# Substitutions in a minibinder against ADP-ribose glycohydrolase OARD1

The target is ADP-ribose glycohydrolase OARD1.

Target sequence: MWAALGRALAAPRSALLGVPAAAGAVTIAHVTMATHFSKEQEERLRCVKGDLFSCPPQDALAHCISEDCRMGAGIARLFKEKFGGVRELLDQQKKTGEVAVLQRDDRYIYYLITKKKASHKPTYDSMRKSLEAMKAHSLNNGVTDISMPRIGCGLDGLDWNKVSAILGEVFEDTDIKITVYTL

Starting minibinder sequence: NLGGFTLEELFERIEDPSPPVFEALEYLFGNEEREDKMYEQVADDPDKLDKFDRLLEAWKRHRAAQ

This is the structural model for those sequences.
């Protein structure tokens, strides 16, 4: 009897009035030939259109900031508004290539330190190092799910194709699931 | 003096910036000591600090468009 359900998911879209299941099914259909993804890569790193802050409340969150913890622009401004903790972050004295951490509502909020000052640009090297630090903390503390924006992109100017490749490489040896939110 | 503008003049001009305004932003944010000095002047005034952050954001957008 399950076979009918599996075939229904592959079936014509007319059978799914209200099309909420089509969003999940449609995203898989376009991976086959243009981009070679394993099933494990798709389960570990996925992209979702939506508000990052509507993610499951148990997920850890991550985004990039500078060593000076100013968080004056972009999504960092929203993290400052939601979670505060600027003094707490400054007291951790993290450097470029490291990660600062807050605990809020029984989950971790990761602040990837990718540049020295708010006015600087990150590098792919500083991004990778910060992600390795986050991986280490996550494994040591039982984090299984991390939600984030397209880190290092937008105002910071990194190429998402390169950043997503770094994400895949850093986390490939883990069972940590990463969800990337775009608007 | 930031390329012929005071900081307050930059705050007023940021909503419709011109090439001279972007040159002033580059002068301000292209030098760490200069940026730090100007930040110290506004750090204790939340309204001015927000405006300073809007200047930084405008400069970053201009830089990204280069």
């Amino acid at each position: 009897m399950w076979a009918a359900l599996g075939r229904a998911l592959a079936a014509p879209r007319s059978a799914l009035l209200g099309v909420p299941a089509a969003a999940g099914a449609v995203t898989i259909a376009h991976v086959t030939m243009a981009t070679h993804f394993s099933k494990e890569q798709e389960e570990r790193l996925r992209c979702v259109k939506g508000d990052l802050f509507s993610c499951p409340p148990q997920d850890a969150l991550a985004h990039c900031i500078s060593e000076d913890c100013r968080m004056g622009a972009g999504i960092a401004r929203l993290f400052k508004e939601k979670f505060g903790g600027v003094r707490e972050l400054l007291d951790q004295q993290k450097k470029t290539g490291e990660v600062a951490v807050l605990q809020r509502d029984d989950r971790y909020i990761y602040y990837l330190i990718t540049k020295k000052k708010a006015s600087h640009k990150p590098t792919y090297d500083s991004m990778r190092k910060s992600l390795e630090a986050m991986k280490a903390h996550s494994l040591n503390n039982g984090v299984t799910d991390i939600s984030m924006p397209r880190i290092g992109c937008g105002l910071d100017g990194l190429d998402w194709n390169k950043v997503s490749a770094i994400l895949g490489e850093v986390f490939e040896d883990t069972d940590i699931k990463i969800t990337v939110y775009t608007l | 003096n930031l390329g012929g503008f005071t900081l307050e003049e930059l705050f007023e001009r940021i909503e419709d910036p011109s090439p001279p305004v972007f040159e002033a932003l580059e002068y301000l944010f292209g030098n760490e000591e200069r940026e730090d000095k100007m930040y110290e002047q506004v750090a204790d005034d939340p309204d001015k600090l927000d405006k300073f952050d809007r200047l930084l954001e405008a400069w970053k957008r201009h830089r990204a468009a280069q």

Every structure here, and every call on whether a substitution helps, hurts or preserves binding, is computed rather than measured.

## Y39F and D50N

With Y to F at position 39 and D to N at position 50 of the binder, the complex is predicted to form less readily. The first substitution removes a hydroxyl from helix 3, and the second removes a negative charge from helix 4. Neither the starting design nor this variant docks in a reliable orientation, so contacts cannot explain the drop. The starting design remains the parent sequence.

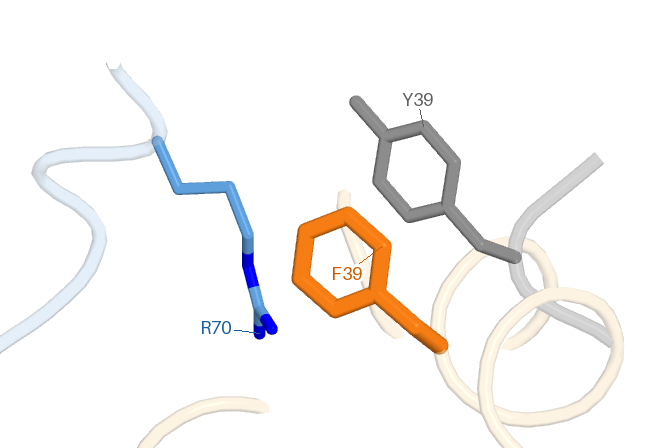
Y39F near target R70, with the old side chain in gray, the new one in orange and target residues in blue. In every panel, a dashed line is a polar contact in that particular model; the description keeps to bonds found in a majority of the models.

## R63Y

The variant with R to Y at position 63 is predicted to underperform the parent sequence. It trades a flexible cation on helix 4 for a neutral aromatic ring. Placement on the target is uncertain before and after, leaving no structural explanation, and R63 stays.

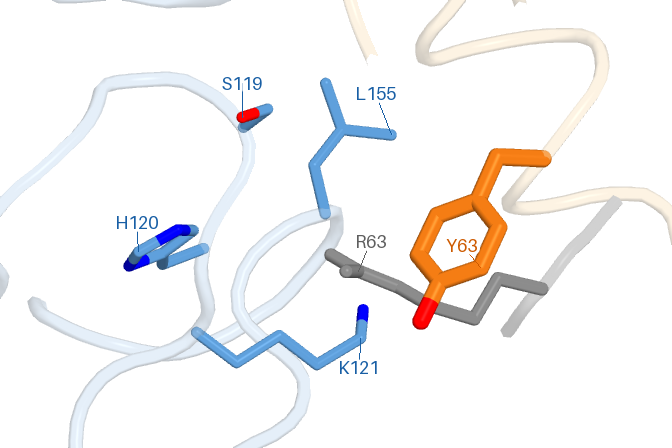
R63Y with target S119, H120, K121 and L155.

## L56Y

For L to Y at position 56, modelled binding is impaired. This puts a larger, partly polar side chain on helix 4. Again there is no trustworthy docking arrangement to interpret, and the parent sequence keeps L56.

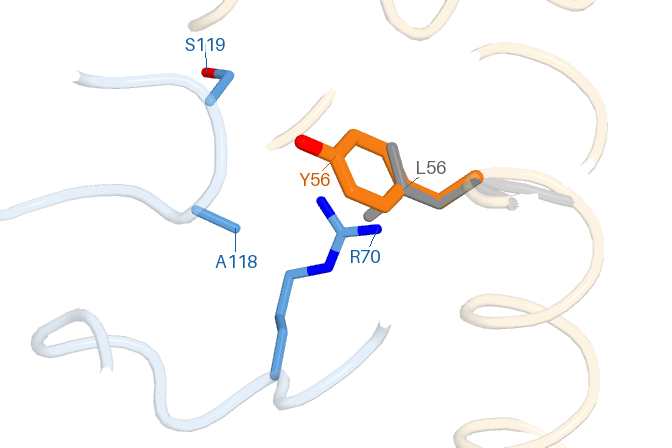
L56Y with target R70, A118 and S119, the old binder laid onto the new pose.

## K60L

The predicted effect of K to L at position 60 is strongly favorable. The binder now settles into a well-defined position, with L60 on helix 4 resting against the target's loop residues S119 and L155.

Lysine would be costly to bury beside L155, and its charge may also be unwelcome near the target's K115, K117 and K121. Leucine offers a nonpolar surface without that charge, which plausibly explains the gain. This variant becomes the parent sequence.

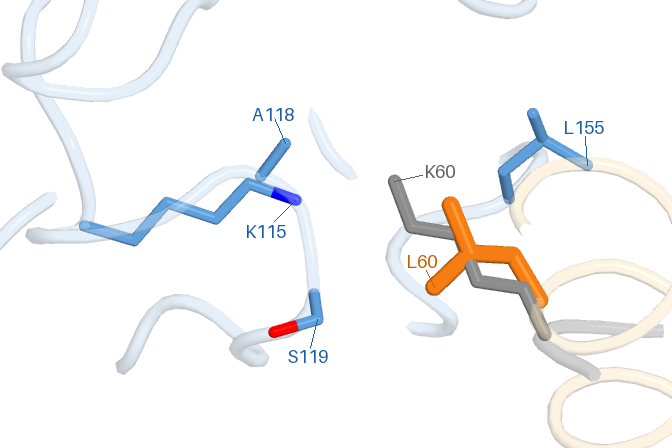
K60L with target K115, A118, S119 and L155.

## L56Y and E57R

With L to Y at position 56 and E to R at position 57, predicted binding worsens sharply. In the parent sequence, these helix 4 residues meet separate target loops. L56 lies against A118 and S119, while E57 contacts A73 and hydrogen bonds to the backbone of G74.

The variant has no dependable binding mode. Tyrosine may crowd its site, and arginine cannot accept a hydrogen bond as glutamate does. L56Y was also unfavorable alone in the starting design, but the blame here cannot be divided. Both substitutions are dropped.

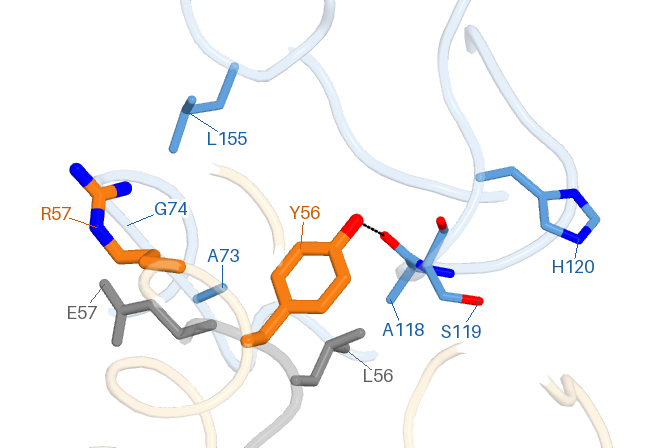
L56Y and E57R with target A73, G74, A118, S119, H120 and L155.

## D36Y

For D to Y at position 36, the calculation gives much weaker binding. D36, on helix 3 of the parent sequence, forms a salt bridge with target K117. Tyrosine has no negative charge to offer that lysine, and the variant can no longer be placed with confidence. The charge pair probably helps anchor helix 3, although the added bulk could also matter. D36 stays.

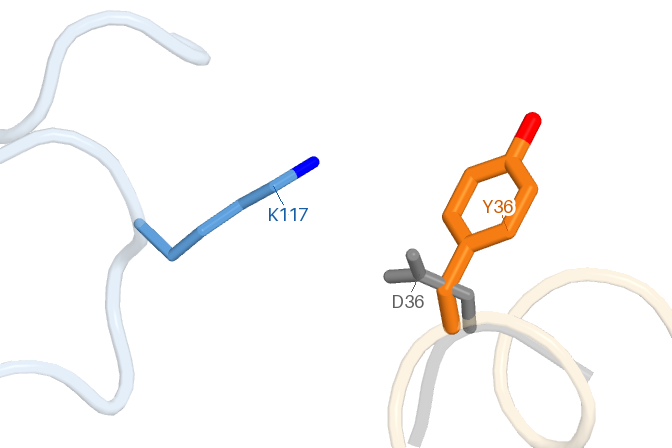
D36Y with target K117.

## D36P and R61E

With D to P at position 36 and R to E at position 61, the complex is expected to form far less readily. The parent sequence has D36 paired with target K117 and R61, on helix 4, leaning on target L155. The variant loses its defined orientation.

Proline, like tyrosine, removes the acid at 36, and it may distort helix 3 as well. Glutamate at 61 brings a shorter, oppositely charged side chain to a hydrophobic partner. Either could contribute, and neither is kept.

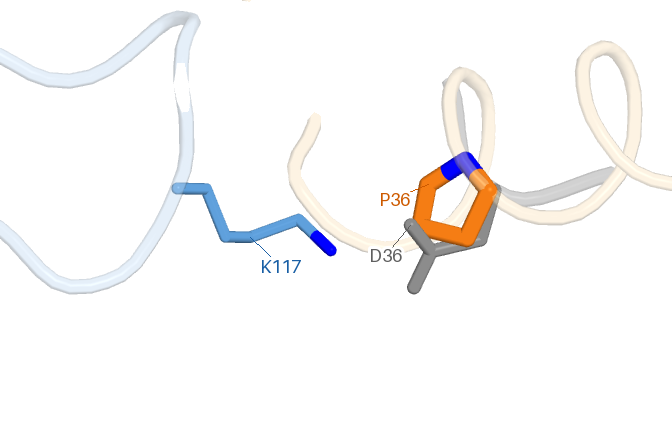
D36P with target K117, the variant laid onto the earlier design's pose.

## Y39P

The variant with Y to P at position 39 falls far short of the parent sequence in predicted binding. The binder's Y39 lies against target R70, a natural pairing of an aromatic ring with arginine. With proline, the docking becomes uncertain.

Proline removes the ring and also the backbone NH that helix 3 would use for hydrogen bonding, so lost contact and a disturbed helix are both plausible causes. Y39 is retained.

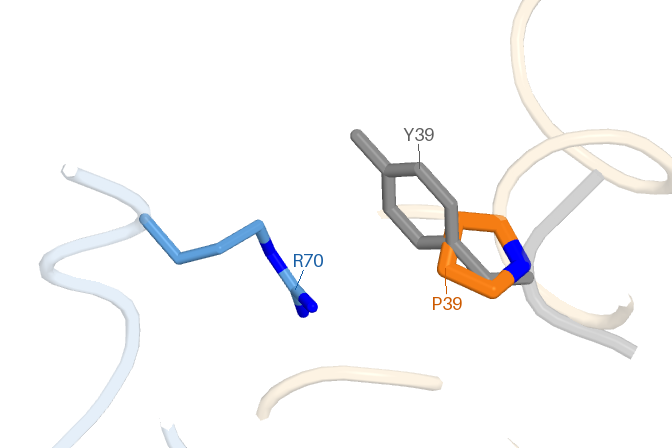
Y39P with target R70, the variant laid onto the earlier design's pose.

## D50E and A64V

With D to E at position 50 and A to V at position 64, modelled binding is improved. Both sit on helix 4. The acid at 50 forms a salt bridge with target R77 at either length. A64 only grazes target G154 and L155, whereas V64 makes firm contact with L155.

Fuller hydrophobic contact is an attractive explanation, but the longer acid may help too, and neither substitution is tested alone. The gain comes even though the binder's E57 loses its hydrogen bond to the target's G74 backbone. Both substitutions enter the parent sequence.

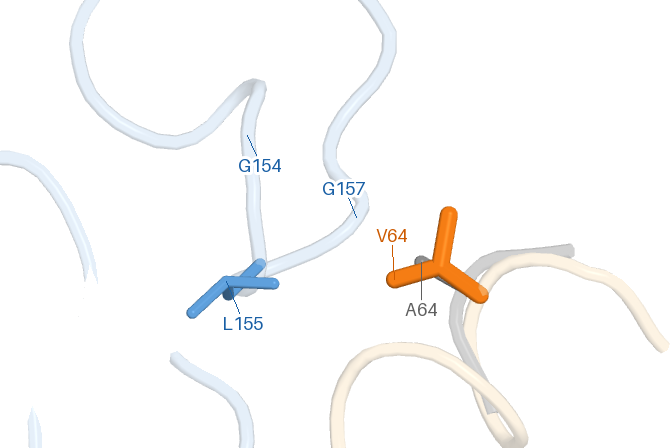
A64V with target G154, L155 and G157.

## F29L and E32H

Together, F to L at position 29 and E to H at position 32 have a strongly unfavorable predicted effect. F29, on helix 2, has no consistent contact with the target, and L29 merely brushes target S119. On helix 3, E32 rests against target K117, while H32 instead contacts and hydrogen bonds to target H120.

That new bond does not rescue the variant. Losing the acid beside K117 may be costly, and replacing F29 could disturb the binder's own packing. The parent sequence is unchanged.

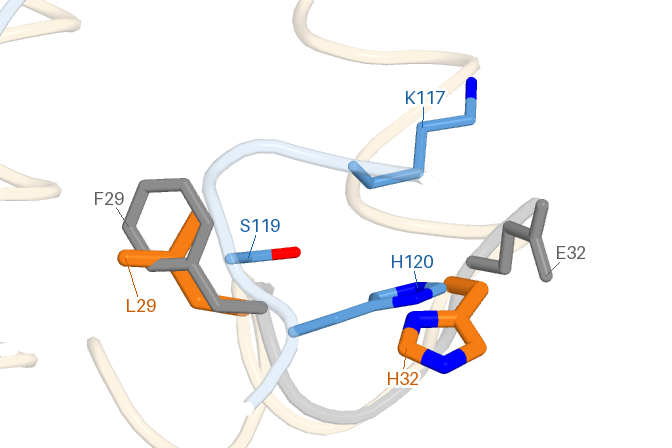
E32H and F29L with target K117, S119 and H120.

## H62W

With H to W at position 62, predicted binding holds about level. Although this position is on helix 4, neither side chain makes lasting contact with the target. The larger ring apparently has nothing to engage, and H62 is kept.

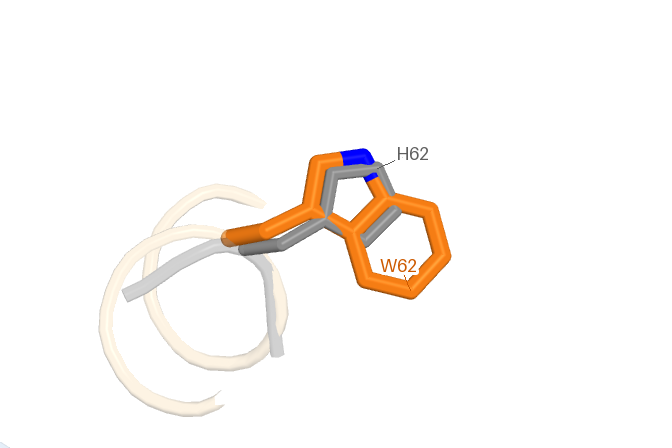
H62W, with no target residue close enough to be drawn.

## E32V

Computed binding for E to V at position 32 is much weaker. Where glutamate lies against target K117, valine only skims K117 and H120. The binder's E35 gains a salt bridge with target R70, but that does not make up the difference.

Valine is short, uncharged and a poorer helix former. Since this substitution is made alone, it strengthens the inference that position 32 needs an acid. It is not carried forward.

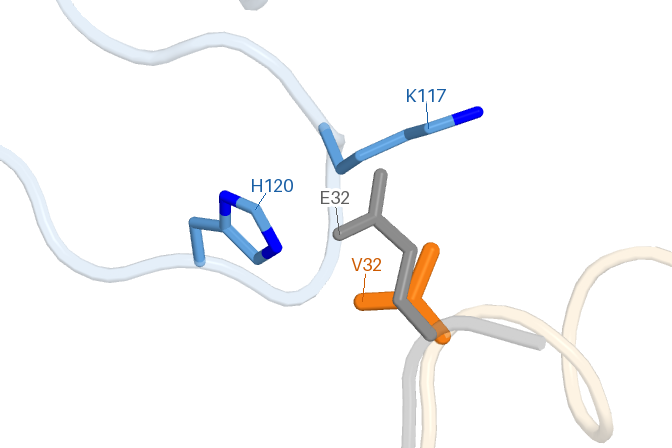
E32V with target K117 and H120.

## E32D

With E to D at position 32, the complex is predicted to form more readily. Aspartate keeps the contact with target K117 and adds a hydrogen bond to target H120, while the binder's L56 loses its contact with target A118.

The shorter acid seems to place its carboxylate where it can serve both residues. Histidine also bonded to H120, but it lacked the negative charge and gave up K117. D32 joins the parent sequence.

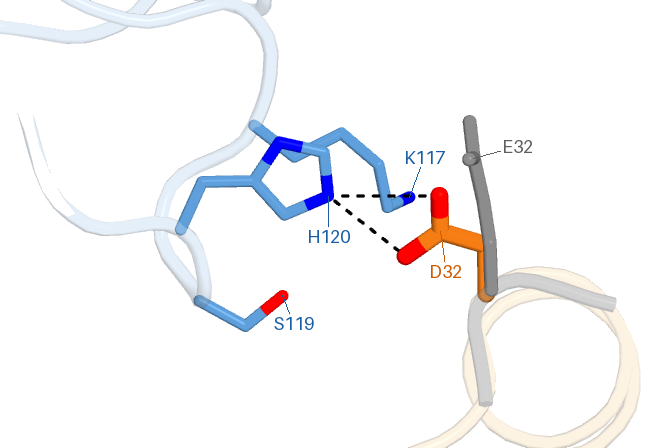
E32D with target K117, S119 and H120.

## D32F

The variant with D to F at position 32 is predicted to perform far below the parent sequence. Phenylalanine lies against target H120 but loses both the hydrogen bond to it and the contact with K117. As with histidine and valine, a side chain without negative charge fares poorly here, suggesting that nonpolar contact cannot replace the acid. D32 stays.

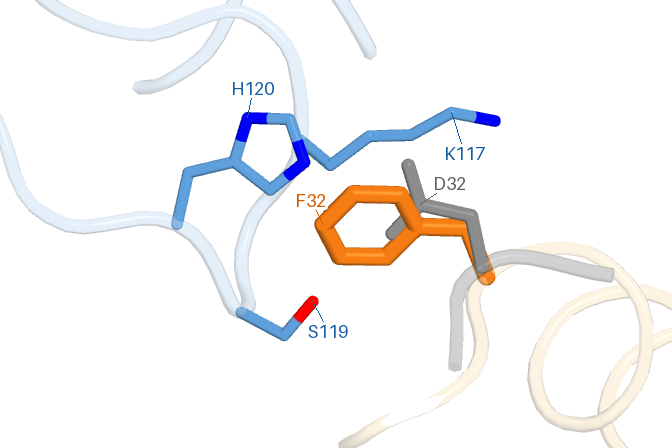
D32F with target K117, S119 and H120.

## F52L and R61H

With F to L at position 52 and R to H at position 61, modelled binding is severely impaired. In helix 4 of the parent sequence, F52 makes only glancing contact with target R70, and R61 rests on target L155. The variant has no reliable placement.

Histidine lacks arginine's long aliphatic stretch, and F52 may support the binder's fold. Both variants that replace R61 fare badly, but each carries another substitution, so its importance remains unresolved. Neither change is kept.

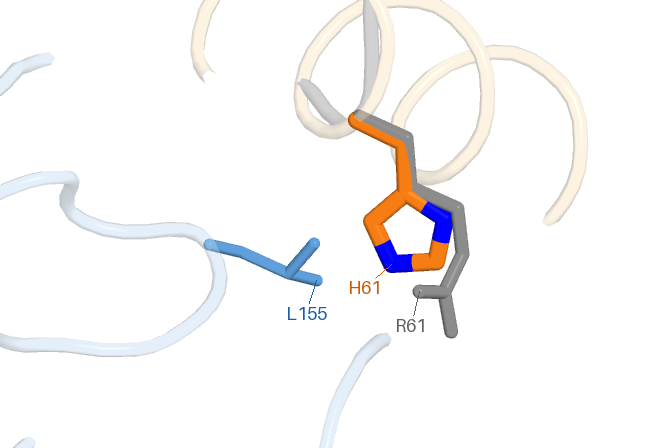
R61H with target L155, the variant laid onto the earlier design's pose.

## What this target wants from a binder

The best design overall carries E32D, D50E, K60L and A64V. It has a confidently modelled interface and far better predicted binding than the start.

Final sequence: NLGGFTLEELFERIEDPSPPVFEALEYLFGNDEREDKMYEQVADDPDKLEKFDRLLEAWLRHRVAQ

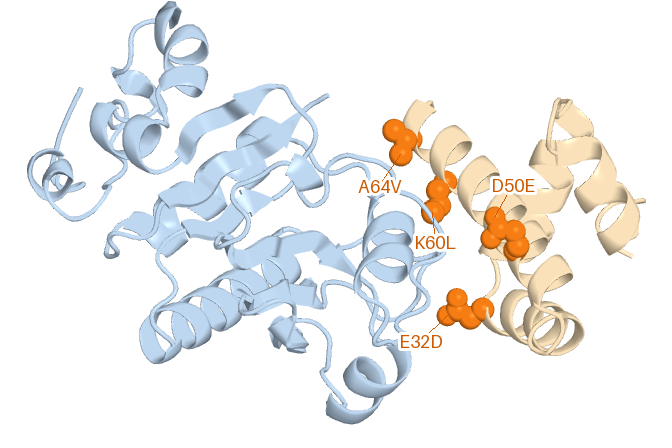
The whole final complex, target in pale blue and binder in pale orange, with side chains that differ from the start as orange spheres.

The predictions favor a nonpolar surface on helix 4 facing target L155. Leucine at binder position 60 has the clearest support, with V64 and R61 resting on the same target residue. Nearby, the binder's L56 and W59 meet target S119, and R63 hydrogen bonds to the backbone of S119 and H120 despite sitting near the like-charged K115.

They also favor acids facing the target's basic residues. On helix 3, aspartate is the best residue tried at 32, reaching K117 and H120, and D36 pairs with K117. On helix 4, E50 pairs with target R77 and D53 with target R70, although D53 is never varied. The binder's Y39 adds a ring against R70, E35 hydrogen bonds to S119, and R54 and E57 meet the target loop at G72 and A73.

The predictions argue against lysine at 60, uncharged replacements at 32 or 36, proline at the helix 3 contact positions and tyrosine at 56. Extra bulk away from the target, as at 62, brings no predicted benefit.